# Nanobody mutations against a bacterial VRR-NUC domain protein

The target is a bacterial VRR-NUC domain-containing protein, possibly just one domain of it. The site spans a tryptophan-bearing loop, two helices and an exposed strand.

Target sequence: MPRNMPPTDGYPSEHLEQVQLVAMVEAAYPREAAMLFAIPNGGDRNVLVAVKLKKEGVRRGVPDMFLALPRGGWHGLFIEMKRRRGGVVSREQKEYIAALNAAGYRACVCRGCDEAFEAIRNYLK

Starting nanobody: QVQLVESGGGSVQPGESLRLSCQASGRTSSIYPMAWYRQAPGKQRELVARIFGNGGTAYGDSAWGRFTISRDNTRNTVYLQMTSLNVEDTAVYYCNGEDIGVVEASEPNSYWGRGTQVTVSS

Modelled complex:
Amino acid sequence: MPRNMPPTDGYPSEHLEQVQLVAMVEAAYPREAAMLFAIPNGGDRNVLVAVKLKKEGVRRGVPDMFLALPRGGWHGLFIEMKRRRGGVVSREQKEYIAALNAAGYRACVCRGCDEAFEAIRNYLK
Amino acid sequence: QVQLVESGGGSVQPGESLRLSCQASGRTSSIYPMAWYRQAPGKQRELVARIFGNGGTAYGDSAWGRFTISRDNTRNTVYLQMTSLNVEDTAVYYCNGEDIGVVEASEPNSYWGRGTQVTVSS
Repeated sequence: MPRNMPPTDGYPSEHLEQVQLVAMVEAAYPREAAMLFAIPNGGDRNVLVAVKLKKEGVRRGVPDMFLALPRGGWHGLFIEMKRRRGGVVSREQKEYIAALNAAGYRACVCRGCDEAFEAIRNYLK
Repeated sequence: QVQLVESGGGSVQPGESLRLSCQASGRTSSIYPMAWYRQAPGKQRELVARIFGNGGTAYGDSAWGRFTISRDNTRNTVYLQMTSLNVEDTAVYYCNGEDIGVVEASEPNSYWGRGTQVTVSS
């Protein structure tokens, strides 16, 4: 089966939503898009690779993307990408997002590229 | 479920000081970033100062160097100490708080007070 097939419920994967978001931001905000980047999270890996990545500073719950531009007194915007339907926000993700907002970073969960793009547009106003 | 009430506004002469207070009540356990905004007639609401849950602060351009935001965590109260006031500071000042327990971008997480008037005139 193709690896890029949508999940069985017909909604795009997180990967596809994130790819589309990047394209949307590059089109609408070409200067700002250079400051939007993905944060590599851990993944399904063998134990030795997982230990190495953890020692290198990979942390559970860190959002998927960061926009490194200060606005409105906030130091930047973190976005946790989820599918439009069915995506689960773990306790670790909720706690990390809350800590980021308390520390002066905007951080939120966005379900689908349209919601994430709107969050970026509102942040950049 | 959360109410923000501003107080301490009033009329003063240029050069004088005022201290605004914002009391948070209700389910405030996750209301950490708090801010003062202001809106003068005919103008857009603008950030004056923000205080984060870790105690860090940020200031709008108009407030830099003259205003100080602080928080009393035991009273759920945020203060804005305003000094060297001038006529351009005349506005309604609003308290804002954000519920960091709301992580979804689509859900409202922001609470606003009704505002307190500050008038600076000679």

Numbering runs sequentially along each chain, without an antibody scheme. Every structure and binding outcome here comes from prediction, not measurement.

Initially, the binder's CDR1 and CDR2 sit around target Trp74, with CDR2 also reaching a helix end at target Ala102. CDR3 hydrogen-bonds to the strand backbone at target Val109. Mutations always refer to the binder, and each candidate is built from the best so far, the working design.

## 1. Ala105→Arg

In the Ala105→Arg variant, the predicted interaction is weakened. This CDR3 alanine rests on target Cys108 and makes a backbone hydrogen bond to Val109. Arginine yields no reliable pose, so contacts cannot explain the loss. Alanine stays.

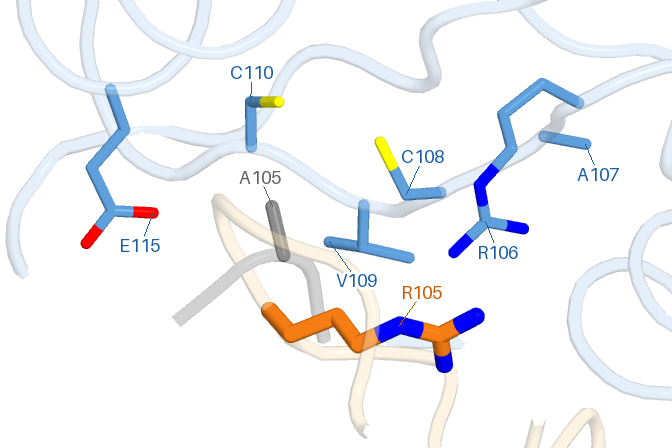
Ala105→Arg near target Cys108, Val109 and Glu115, with the old side chain gray, the new one orange and target residues blue. In every panel, a dashed line is a polar contact in that particular model; only those that persist from model to model count as bonds in the text.

## 2. Glu98→Tyr + Ala105→Tyr

With Glu98→Tyr + Ala105→Tyr, the candidate is predicted to bind more strongly and becomes the working design. Tyr105 keeps the backbone bond, extends beyond target Cys108 to Cys110, Glu115, Glu118 and Ala119, and hydrogen-bonds to Asn122. The ring seems to fill space between strand and helix.

Also in CDR3, Tyr98 trades a salt bridge with target Arg106 for packing against Arg106 and Trp74. Either mutation could supply the gain.

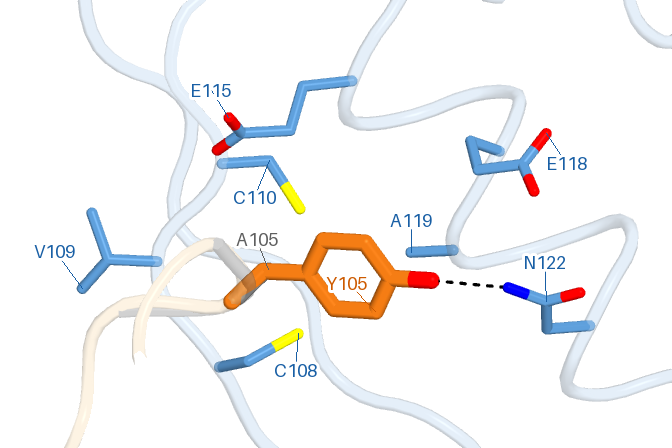
Ala105→Tyr with target Cys108, Cys110, Glu115, Glu118, Ala119 and Asn122.

## 3. Glu104→Tyr + Tyr105→Ala

Glu104→Tyr + Tyr105→Ala is probably looser than the working design, by prediction, and is dropped. Tyr104 lies against target Val89, Val109 and Arg111 but gives up the salt bridge to Arg111, while Ala105 cannot reach the helix. A ring one position earlier apparently does not make up for these losses.

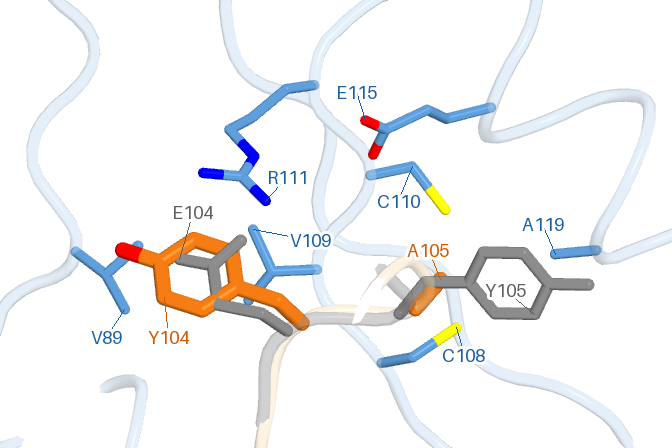
Glu104→Tyr + Tyr105→Ala with target Val89, Cys108, Val109 and Arg111.

## 4. Phe52→Tyr + Tyr98→Leu

When Phe52→Tyr + Tyr98→Leu is introduced, predicted binding improves greatly. In CDR2, Tyr52 leaves target Trp74 and hydrogen-bonds to the Gly73 backbone, still touching His75, Ala103 and Gly104. Leu98 retains target Trp74 and Arg106 and adds Asn101.

Binder Tyr32, Pro33 and Ile100 all gain contact with target Ala102, suggesting a closer fit around the helix end. Both mutations are carried forward.

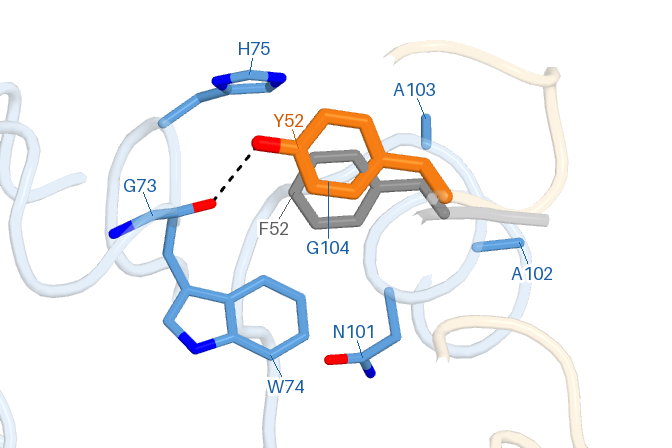
Phe52→Tyr with target Gly73, Trp74, His75, Ala103 and Gly104.

## 5. Leu98→Gln + Ile100→His

Engineered into the working design, Leu98→Gln + Ile100→His loosens modelled binding sharply. Gln98 keeps only target Trp74, and His100 touches target Ala98 and Asn101 but loses Ala102. Binder Pro33 and Tyr52 also lose contacts at that helix end. The patch may prefer nonpolar partners, though the two effects cannot be separated. Neither mutation is kept.

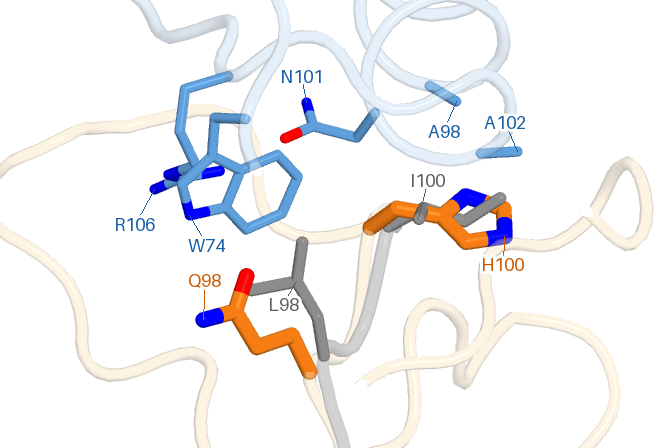
Leu98→Gln + Ile100→His with target Trp74, Ala98, Asn101, Ala102 and Arg106.

## 6. Val103→Leu + Ser106→Thr

In the Val103→Leu + Ser106→Thr variant, the computed interaction is much weaker. CDR3's Val103 nestles among target Lys94, Ile97 and Val109. Leucine keeps the backbone bond to Val109 but loses the packing there, perhaps because it branches farther from the backbone.

Thr106 settles against target Glu115 and some contacts appear elsewhere, but binder Tyr32 and Pro33 leave target Ala102. The pair is discarded.

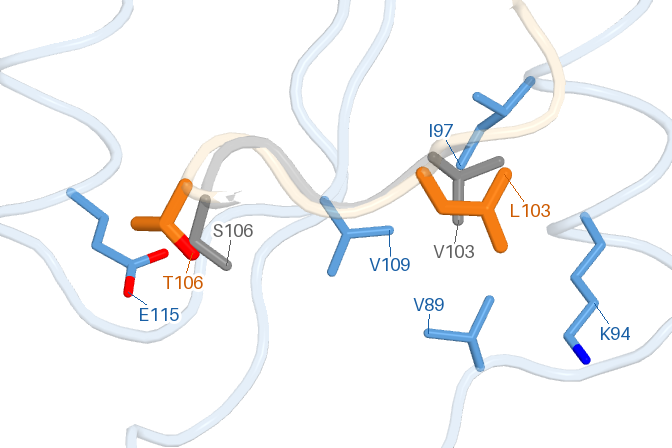
Val103→Leu + Ser106→Thr with target Lys94, Ile97, Val109 and Glu115.

## 7. Tyr52→Phe

Evaluated alone, Tyr52→Phe is predicted to bind more weakly. Without the hydroxyl, the bond to target Gly73 disappears, and the ring touches target Trp74 and Gly104 while losing His75 and Ala103. This reversal isolates a benefit of Tyr52, whose hydroxyl plausibly holds the ring in place. Tyrosine stays.

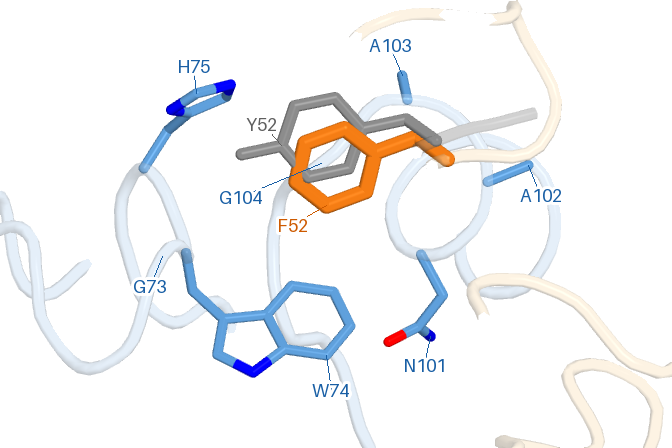
Tyr52→Phe with target Gly73, Trp74, His75, Ala103 and Gly104.

## 8. Val103→Thr

Val103→Thr is expected to be looser than the working design and is set aside. Threonine has nearly valine's shape, with a hydroxyl replacing a methyl. Like leucine, it keeps the backbone bond to target Val109 but loses the packing against it. The spot seems to need both a compact shape and a nonpolar surface.

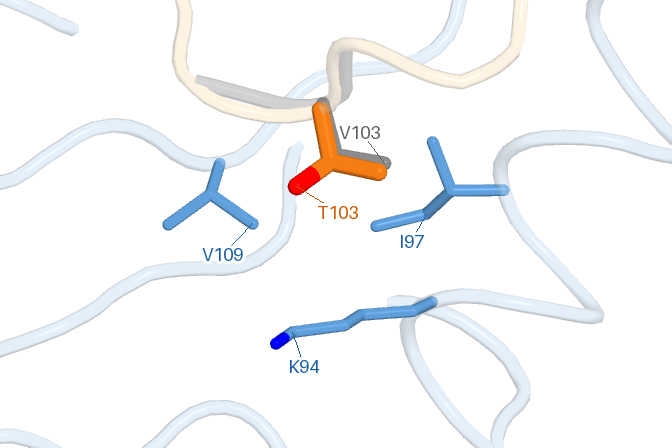
Val103→Thr with target Lys94, Ile97 and Val109.

## 9. Asn54→Ala + Asn109→Glu

When Asn54→Ala + Asn109→Glu is introduced, predicted binding falls steeply. Both asparagines only graze the target. In CDR2, Ala54 gains packing and a backbone bond with target Ala102, which binder Pro33 stops touching. In CDR3, Glu109 finds no lasting partner. These modest changes do not explain so large a drop. Both asparagines remain.

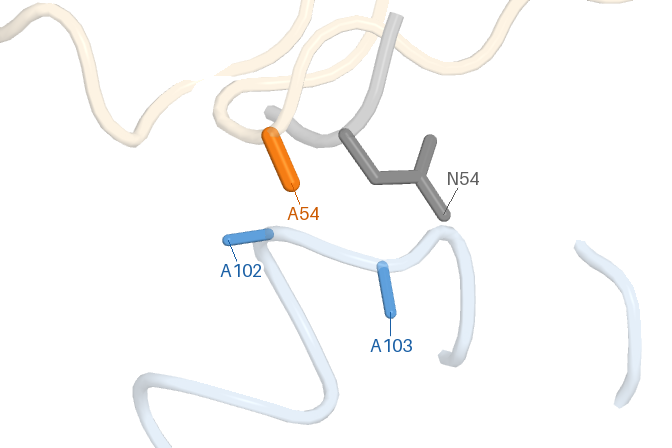
Asn54→Ala with target Ala102 and Ala103.

## 10. Ile100→Gln + Tyr105→Arg

Built into the working design, Ile100→Gln + Tyr105→Arg greatly loosens predicted binding and is rejected. No dependable pose emerges. Replacing two well-packed side chains with flexible polar ones is a plausible cause, and arginine at binder position 105 also fares poorly alone in candidate 1.

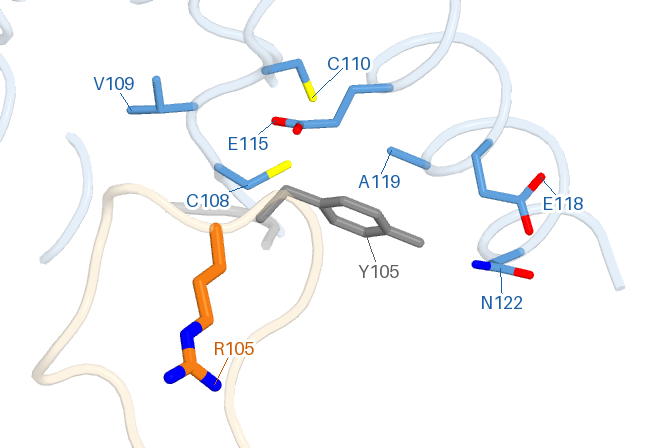
Tyr105→Arg with target Cys108, Cys110, Glu115, Glu118 and Asn122.

## 11. Leu98→Glu + Tyr105→Ala

In the Leu98→Glu + Tyr105→Ala variant, the modelled interaction is greatly weakened. Both positions revert to their starting residues. Glu98 recovers the salt bridge with target Arg106 but loses Asn101, and Ala105 gives up the helix packing and the bond to target Asn122. The salt bridge apparently cannot repay those losses, so the working design stands.

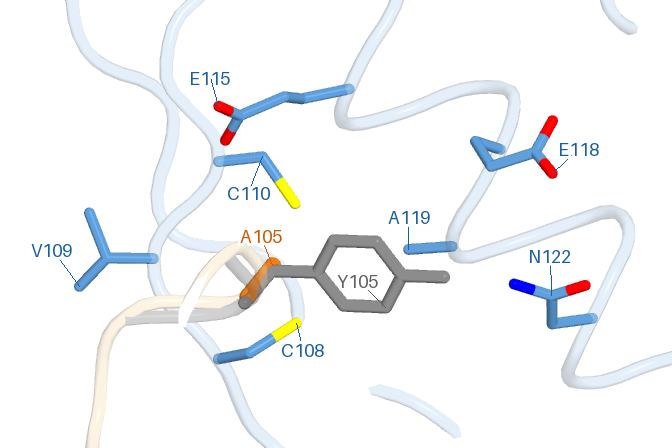
Tyr105→Ala with target Cys108, Cys110, Glu115, Ala119 and Asn122.

## 12. Pro33→Trp + Tyr52→Leu

With Pro33→Trp + Tyr52→Leu, the candidate is predicted to bind far more weakly and is dropped. Its pose is uncertain, so any explanation is tentative. CDR1's Pro33 fits against target Trp74 and Ala102, where tryptophan may be too bulky, and Leu52 has no hydroxyl to offer target Gly73.

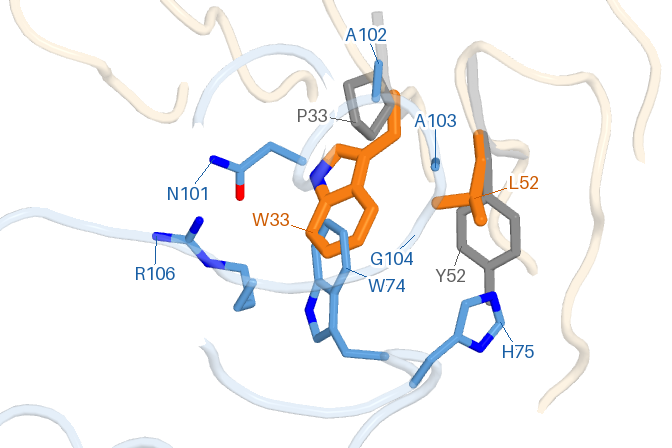
Pro33→Trp + Tyr52→Leu laid onto the earlier design's pose, with target Trp74, His75, Ala102 and Ala103.

## 13. Ile100→Pro

Ile100→Pro is probably tighter, according to the prediction, and becomes the working design. Proline gives up target Ala98 but stays against Asn101 and Ala102, and its backbone gains a hydrogen bond to Asn101. Binder Tyr52 adds packing on target Gly73, while binder Tyr32 leaves target Ala102. Proline restricts the backbone, which may hold CDR3 in a shape suited to the new bond.

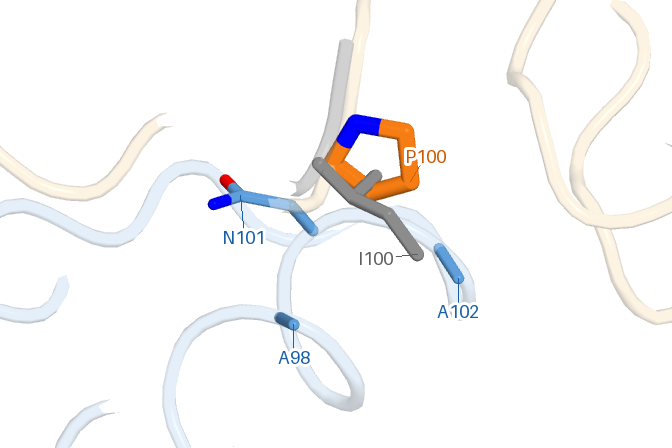
Ile100→Pro with target Ala98, Asn101 and Ala102.

## 14. Pro100→Ile + Gly101→Ile

When Pro100→Ile + Gly101→Ile is introduced, computed binding is weakened. Ile100 regains target Ala98 but loses the hydrogen bond to target Asn101. Binder Gly101 only brushes target Ala98, and its replacement makes no stable contact. Removing proline could account for the result, though losing glycine's flexibility may contribute. Neither change is kept.

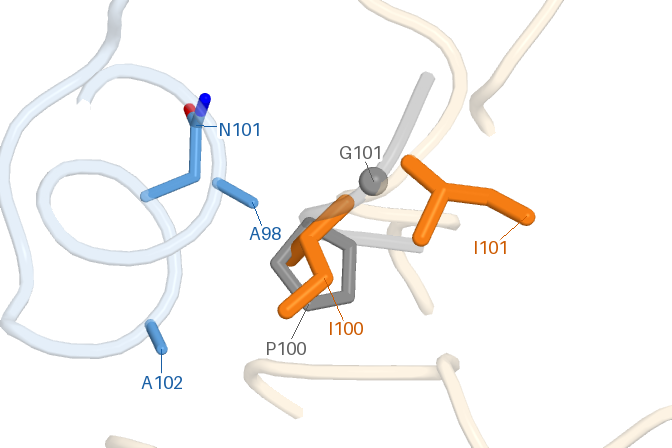
Pro100→Ile + Gly101→Ile with target Ala98, Asn101 and Ala102.

## 15. Arg50→Phe + Asn54→Tyr

Engineered into CDR2, Arg50→Phe + Asn54→Tyr loosens predicted binding severely. Phe50 lies against target Gly73 and Trp74 but cannot reproduce arginine's hydrogen bond to the Gly72 backbone, and Tyr54 hardly reaches target Ala102. The binder shifts, and its Gly53 and Pro100 lose their hydrogen bonds to the target. Either a lost anchor or added bulk could be responsible. The pair is rejected.

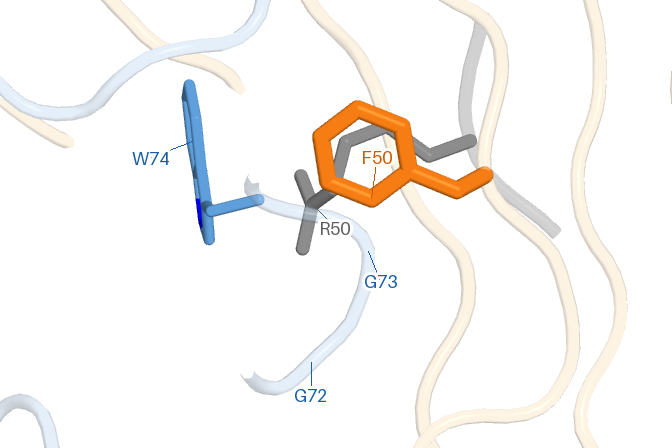
Arg50→Phe with target Gly72, Gly73 and Trp74.

## What this target wants

The best design is candidate 13, carrying Phe52→Tyr + Glu98→Leu + Ile100→Pro + Ala105→Tyr. It is predicted to bind far better than the start, with a confidently modelled interface.

Final sequence: QVQLVESGGGSVQPGESLRLSCQASGRTSSIYPMAWYRQAPGKQRELVARIYGNGGTAYGDSAWGRFTISRDNTRNTVYLQMTSLNVEDTAVYYCNGLDPGVVEYSEPNSYWGRGTQVTVSS

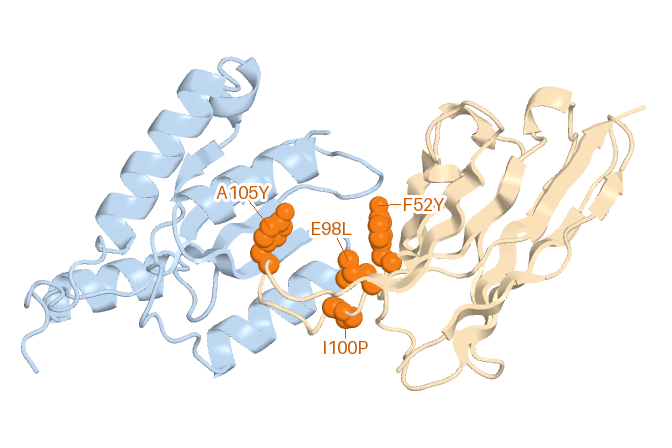
The final complex, with the target pale blue, the binder pale orange and side chains that differ from the start as orange spheres.

Around the target's Trp74 loop and nearby helix end, the predictions favor hydrogen bonds to the target backbone from binder Arg50, Tyr52 and Gly53, alongside nonpolar packing from Pro33, Leu98 and Pro100. Along the strand, they favor a compact, nonpolar Val103 on the binder, an acidic Glu104 facing target Arg111, and an aromatic Tyr105 reaching target Asn122. Single mutations support Tyr52, Pro100 and Val103, while the other preferences rest on paired changes or contacts alone.

The predictions disfavor arginine at binder position 105, threonine at 103 and removal of the Tyr52 hydroxyl. With less certainty about individual causes, they also argue against polar residues at 98 and 100, leucine at 103, alanine at 105, and large rings at 33, 50 and 54.